Designing a minibinder for a Chloroflexia protein

The target is a maleylpyruvate isomerase N-terminal domain-containing protein from a Chloroflexia bacterium, possibly just one domain of it. Its site is mostly helical and mixes aromatic and charged side chains.

Target sequence: MNAMDVVRFGHLTLLGTLEPSAMDVIDRPGACGNWSVKDIVAHLGSYELVLIGILDEVSGDGSSTILDQYRDLGPEFNDAEVIKRRDQDFDGVLNELNRAHGTVLERLSTFTPERLGFGGTIPWYGDEYSLDDLLVYMYYGHKREHAAQIAVFREAGSAKR

Starting 63-residue binder: RFRYDFEALFRAEYEHLPEWAKPEAEERYGEALERVAGGSPRERDRELVEVLIEVERRLAERQ

Modelled complex:
Amino acid sequence: MNAMDVVRFGHLTLLGTLEPSAMDVIDRPGACGNWSVKDIVAHLGSYELVLIGILDEVSGDGSSTILDQYRDLGPEFNDAEVIKRRDQDFDGVLNELNRAHGTVLERLSTFTPERLGFGGTIPWYGDEYSLDDLLVYMYYGHKREHAAQIAVFREAGSAKR
Amino acid sequence: RFRYDFEALFRAEYEHLPEWAKPEAEERYGEALERVAGGSPRERDRELVEVLIEVERRLAERQ
């Protein structure tokens, strides 16, 4: 499996749903539960930062406050990270996501395919789960699902004029 | 949580492919299912995601 391509194409698909700019619907709630399109992008930015934290912890390069919060807050983490970013505009949350994505690619470039495949690297996901599994499910599948939500919401918003 | 049904995702993607891409996409999908026959759900999901990525890469190359 090419981990870089999994992460790249998951991200490109998400970005594709944000074009052309639909500024009239970006802040409208309801794209995912109560979240707006901007809130979804903020949420994905926080997950990119979590991935940087995971990669840094696995490589021994440091600790991460957002990773600690991810593990500690459980179900409450998603809304907490959205609320933290509620005062940013769309360009702010999108820029955070894109910069964090660049850092993810830089970090991933230092991992071997063998290391990415080790089971139990992420113990809170169980003894069988590897970094490869994390990327497939949370950084490709998760982004594809939110991309679909955004696309559906933008189509419905256009119809309600 | 969100559901990760990569077979459904492949089928949705397939319907929107240009006609030139459909035969190869179908062939790669069939080969992936053969490689993971009797494998775990996670192994199968990785193979299906690799098919999706390869199709996406091929489309990007033709732009």
């Amino acid at each position: 499996m090419n981990a870089m391509d999994v992460v790249r194409f998951g991200h490109l698909t998400l970005l594709g749903t944000l074009e052309p700019s639909a500024m009239d619907v970006i802040d409208r709630p309801g794209a995912c539960g109560n979240w707006s399109v901007k809130d979804i992008v903020a949420h994905l930015g926080s997950y990119e930062l979590v991935l940087i934290g995971i990669l840094d912890e696995v490589s021994g390069d440091g600790s991460s406050t957002i990773l600690d919060q991810y593990r500690d807050l459980g179900p409450e983490f998603n809304d907490a990270e959205v609320i933290k970013r509620r005062d940013q505009d769309f360009d702010g949350v999108l820029n955070e996501l894109n910069r964090a994505h660049g850092t993810v690619l830089e970090r991933l470039s230092t991992f071997t395919p063998e290391r990415l495949g080790f089971g139990g690297t992420i113990p809170w996901y169980g003894d069988e789960y590897s970094l490869d599994d994390l990327l497939v499910y949370m950084y490709y599948g998760h982004k594809r699902e939110h991309a679909a939500q955004i696309a559906v919401f933008r189509e419905a918003g256009s119809a309600k004029r | 949580r969100f559901r990760y049904d990569f077979e459904a995702l492949f089928r949705a993607e397939y319907e929107h492919l240009p006609e030139w891409a459909k035969p190869e996409a179908e062939e790669r999908y069939g080969e992936a299912l053969e490689r993971v026959a009797g494998g775990s759900p996670r192994e199968r999901d990785r193979e299906l995601v690799e098919v999706l990525i390869e199709v996406e890469r091929r489309l990007a190359e033709r732009q």

The binder's third helix lies against target F9, Y137 and Y140, with salt bridges to target D5, E128, D133 and R144. Its opening loop and first helix meet the target between V136 and R144.

All structures and outcomes here are computed, not measured. Each variant is compared with its parent, the best design so far, and its swaps carry forward only where stated.

1. Problem: Is E34A/R42H better, worse or a tie? Solution: A predicted tie. Binder R42 forms salt bridges with target E128 and D133. Histidine gives these up but touches the same residues and hydrogen-bonds to D133, which may compensate. Binder position 34 makes no lasting contact either way.

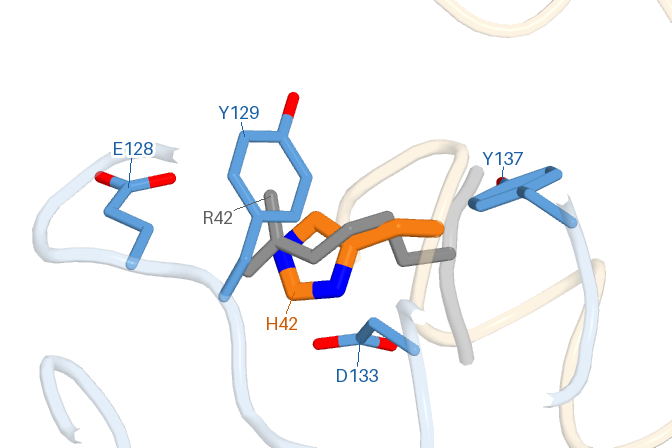
R42H near target E128, Y129, D133 and Y137, with the old side chain gray, the new orange and the target's residues blue. The close-ups each come from a single predicted structure, whose polar contacts are dashed; the text counts only contacts that most of the models share.

2. Problem: Is Y4E/F6M affinity-enhancing, affinity-reducing or affinity-neutral? Solution: Affinity-reducing, as modelled. Binder Y4 rests on target Y137, G141 and H142, whereas glutamate finds no stable partner. Binder M6 keeps only target Y140 of the patch that phenylalanine covers. Losing two aromatic rings probably leaves less surface buried.

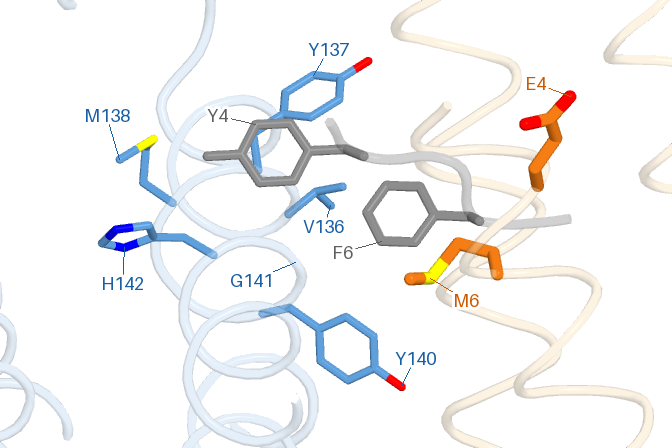
Y4E/F6M beside target V136, Y137, Y140, G141 and H142.

3. Problem: Is F2Y/R42N a poorer binder than the parent? Solution: Yes, far poorer in prediction. In the parent, binder F2 touches target H142 and R42 pairs with target E128 and D133. Short, neutral asparagine may not reach these acids, but the variant cannot be placed reliably, so its contacts are unknown.

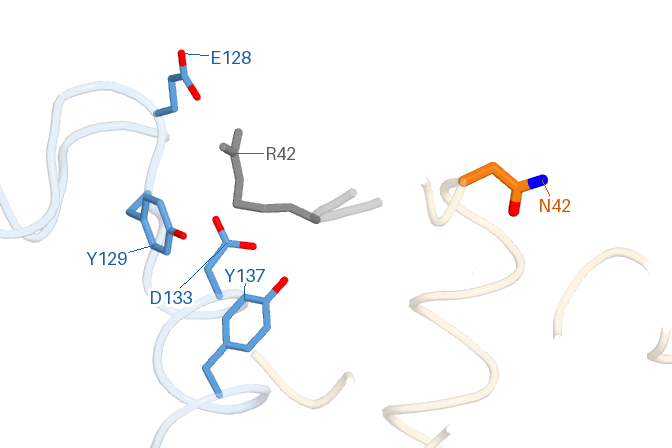
R42N laid onto the parent's pose, near target E128, Y129, D133 and Y137.

4. Problem: Would F2H/A60E outcompete the parent? Solution: Yes, it is predicted to, and it becomes the parent. Binder E60 reaches target residues that alanine does not, lying against F9 and forming a salt bridge with R8. That plausibly outweighs binder position 2 leaving target H142 and merely grazing Y137.

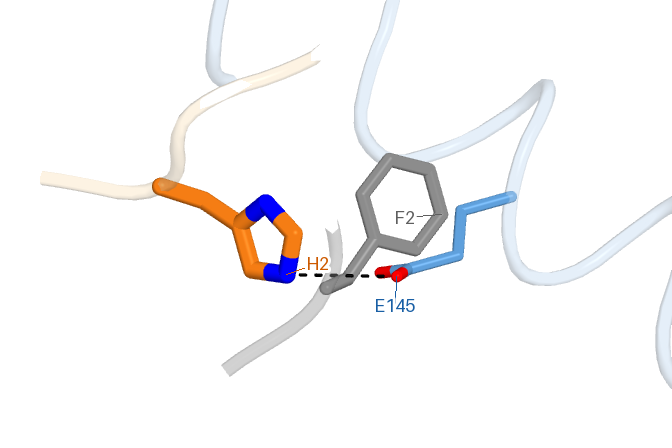
F2H near target E145, with the old binder laid onto the new pose.

5. Problem: How would binding shift with R1Y/E13P? Solution: It is expected to weaken. Binder Y1 gains contact with target Y129 and Y137, while binder R42 loses Y129 and its E128 salt bridge. Binder P13 touches target R144 but cannot pair with its charge as glutamate does. Proline may also strain the first helix.

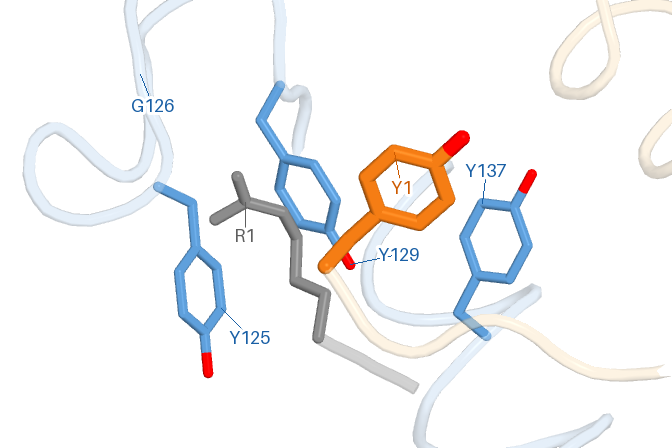
R1Y beside target Y125, Y129 and Y137.

6. Problem: What consequence does H2Y/E60K have for binding? Solution: Essentially none is predicted. Either ring at binder position 2 only brushes target Y137. Binder K60 loses the salt bridge to target R8 yet still lies on F9, suggesting that packing matters more than charge here.

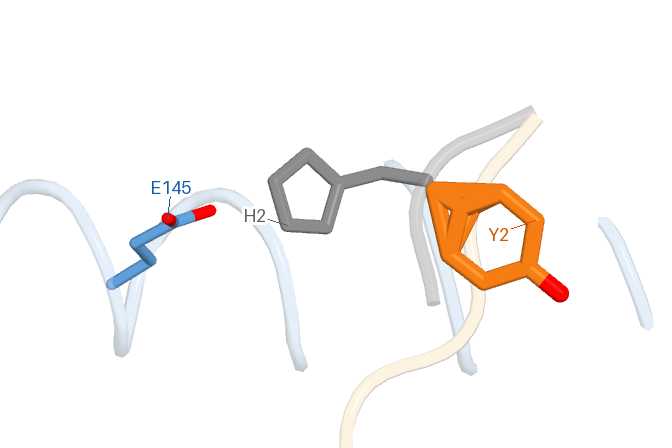
H2Y near target E145.

7. Problem: Does R1P/R3F rate as better, worse or a tie? Solution: Better, as computed, and both swaps are kept. Neither arginine holds a target contact, but binder P1 now sits on target Y125 and Y129, and F3 on Y129 and Y137. Nonpolar rings probably suit this tyrosine cluster. Binder R42 also gains a hydrogen bond to the target E128 backbone.

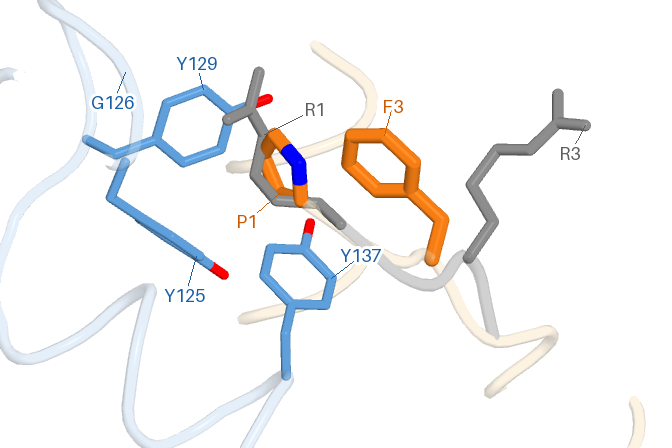
R1P/R3F beside target Y125, Y129 and Y137.

8. Problem: Does L9F/E15A enhance affinity, reduce it or leave it alone? Solution: It enhances predicted affinity and becomes the parent. Binder L9 touches only target R144, while the broader phenylalanine also covers G141, where the missing side chain may leave room for a ring. Binder F6 gives up G141, and F3 gives up target Y129. Binder position 15 stays off the interface, though alanine could help by favoring the helix.

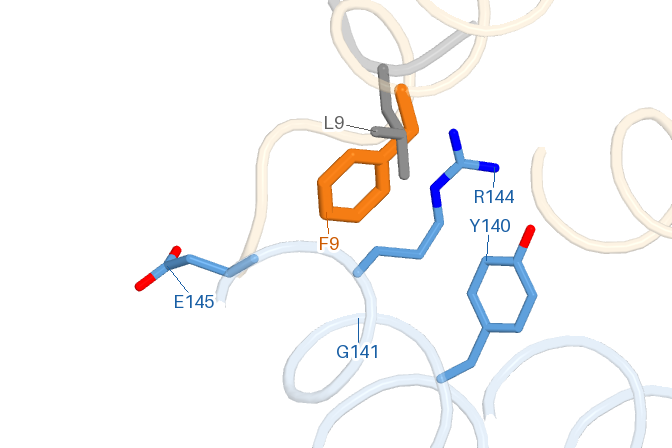
Binder L9F beside target G141, R144 and E145.

9. Problem: Does R42K/I53K bind more poorly than the parent? Solution: Yes, predicted binding is far poorer. No trustworthy pose emerges. The parent's I53 nestles among target D5, V6, F9 and Y140, where burying a charge is probably costly. Lysine may also fail to reproduce binder R42's bonds to target E128 and D133.

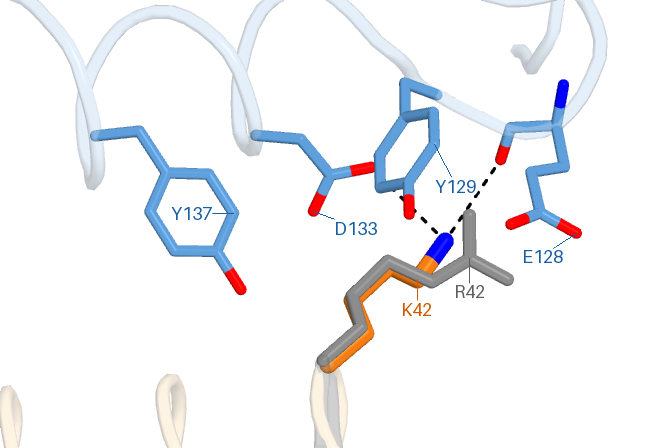
R42K with target E128, Y129, D133 and Y137.

10. Problem: Would F3P/E60A beat the parent to the target? Solution: No, it is expected to lose badly. Binder position 3 lets go of target Y137, and P1 leaves target Y125 and Y129. Binder A60 loses the salt bridge to target R8 and scarcely reaches F9. Both ends of the binder appear to loosen.

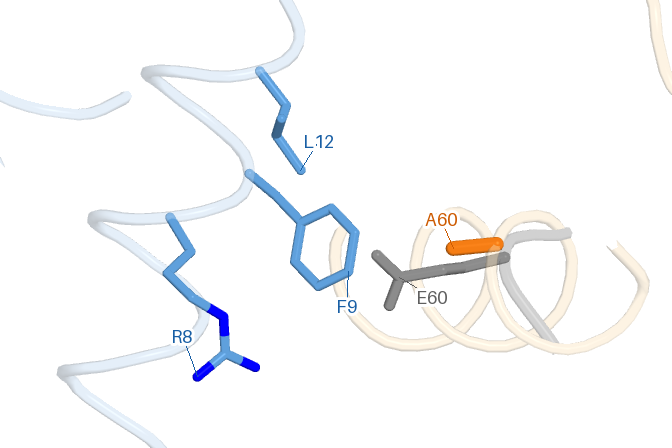
E60A near target R8, F9 and L12.

11. Problem: How would binding move with V49L/E56L? Solution: It weakens greatly in the model. Binder L49 adds target V6 and V136 to its Y140 contact, but binder I53 loses Y140. Binder L56 retains target F9 while forfeiting glutamate's hydrogen bond to Y140 and salt bridge to R144. Extra nonpolar contact apparently cannot offset these losses.

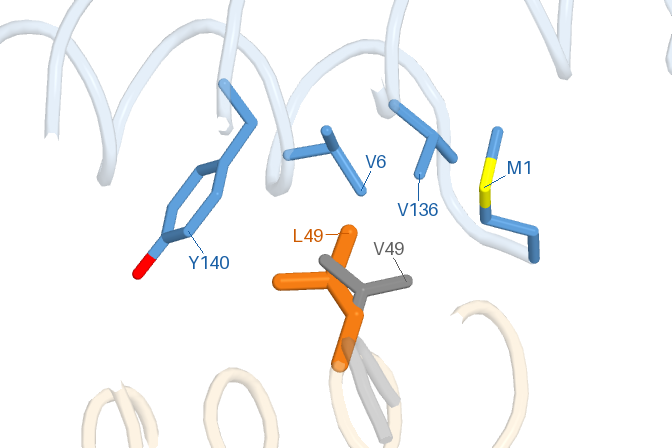
V49L among target V6, V136 and Y140.

12. Problem: What does D45T/I53L do to binding? Solution: Predicted binding becomes weaker. Binder T45 touches target Y137 without aspartate's hydrogen bond, and L53 misses target Y140, hinting that side-chain shape matters. Binder F3 and F6 also leave Y137, although Y4 gains hydrogen bonds to the target backbone.

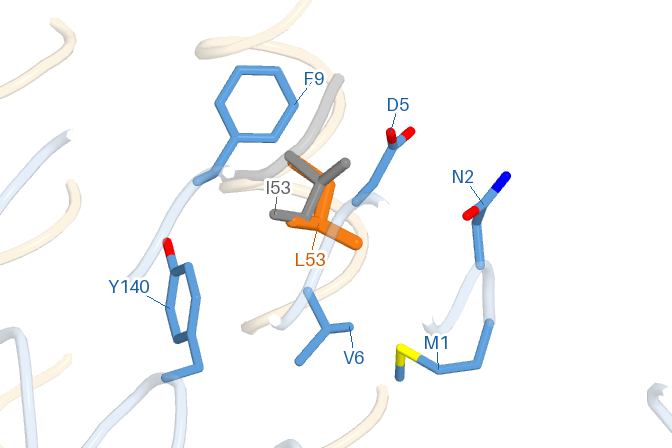
I53L among target D5, V6, F9 and Y140.

13. Problem: Is binder F9L/R46W better, worse or level? Solution: Worse, by prediction. Returning to leucine gives up target G141, which binder F6 picks up. Binder W46 adds target V136 and hydrogen-bonds to D133, but loses arginine's salt bridges to D132 and D133. This acidic pair likely prefers a positive partner.

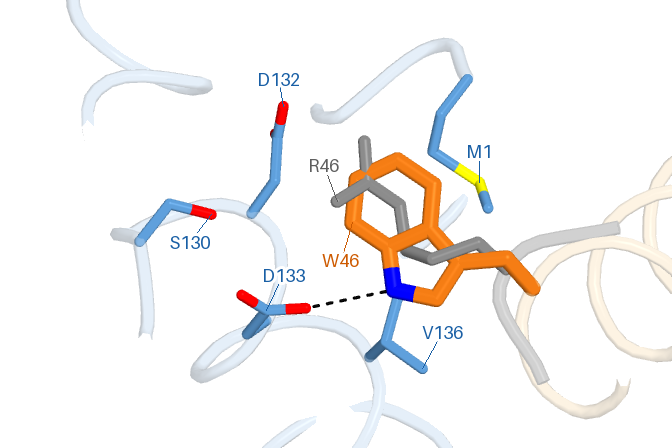
R46W beside target M1, D132, D133 and V136.

14. Problem: Does P1G/Y4E raise, lower or preserve affinity? Solution: It sharply lowers computed affinity. Binder G1 abandons target Y125 and Y129 and only skims Y137 and M138. Binder E4 loses tyrosine's contacts with target Y137, G141, H142 and E145. A more flexible loop and repulsion from E145 could both contribute.

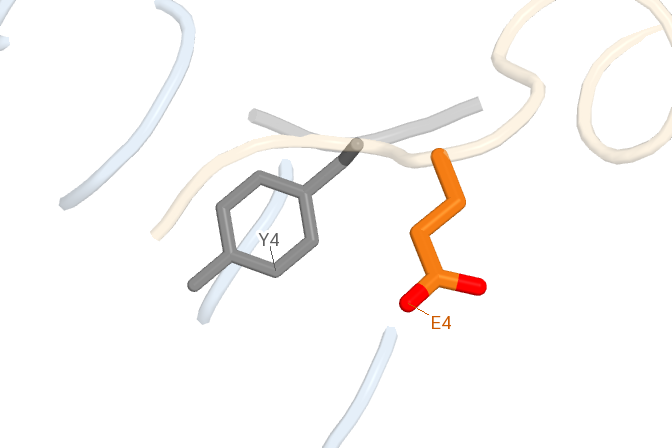
Y4E with the old binder laid onto the new pose and no target residue near enough to draw.

15. Problem: Is F3Y/Y4I a weaker binder than the parent? Solution: Yes, it is modelled as weaker. Binder position 3 leaves target Y137 for a glancing contact with E145. Binder I4 keeps most of tyrosine's partners but loses target H142. The loop seems to need a particular fit as well as hydrophobic bulk.

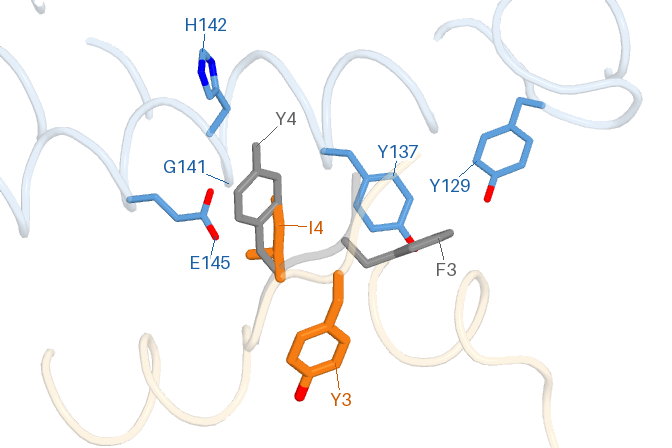
F3Y/Y4I near target Y137, G141, H142 and E145.

16. Problem: Would E50Q/L52H outcompete the parent? Solution: No, it is predicted to lose by a wide margin. Binder Q50 still touches target M1 but drops the hydrogen bond to its backbone. Binder H52 stays on target Y140, while E56 loses its hydrogen bond to that tyrosine. A polar ring replacing leucine may disturb this arrangement.

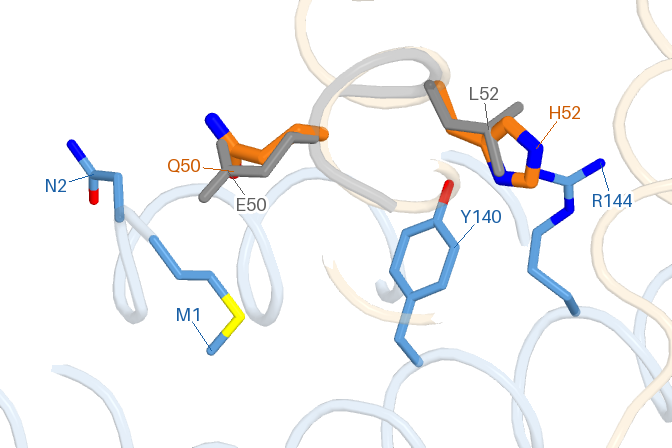
E50Q/L52H beside target M1, N2, Y140 and R144.

17. Problem: How would binding respond to H2W/R57W? Solution: It is expected to weaken markedly. Binder W57 retains target F9 but trades the D5 salt bridge for a hydrogen bond. Binder W2 reaches target M138, while P1 loses target Y125 and F3 loses Y137. Lost charge pairing, a displaced loop or both may be responsible.

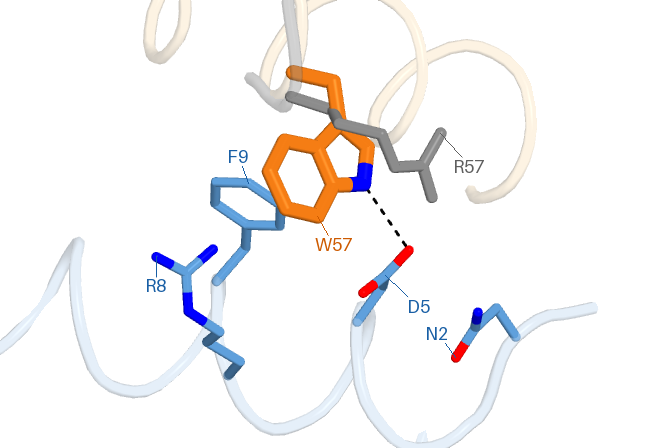
R57W near target D5, R8 and F9.

The best design is variant 8, which carries R1P/F2H/R3F/L9F/E15A/A60E. It is predicted to bind far better than the start, with a confidently modelled interface.

Final sequence: PHFYDFEAFFRAEYAHLPEWAKPEAEERYGEALERVAGGSPRERDRELVEVLIEVERRLEERQ

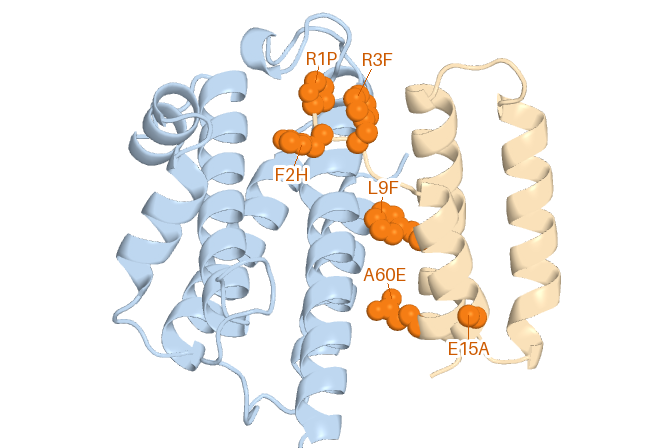
The final complex, with the target pale blue, the binder pale orange and side chains that differ from the start as orange spheres.

Because the swaps come in pairs, preferences at single positions are inferences. The predictions favor rings at binder P1, F3, Y4, F6 and F9, covering the target's tyrosines and the surface around G141. Along the third helix, they favor nonpolar V49, L52 and I53 against target Y140, and a side chain at position 60 long enough to reach target F9.

Around this core, they favor matched polar partners: binder R42 and R46 at target E128, D132 and D133, binder R57 at target D5, binder E13 and E56 at target R144, and hydrogen bonds from binder D45 and E50. Histidine appears tolerable at binder position 42. They disfavor variants that strip rings from binder positions 1, 3 or 4, put polar residues into the core or proline into the first helix, or exchange salt bridges for hydrophobic bulk.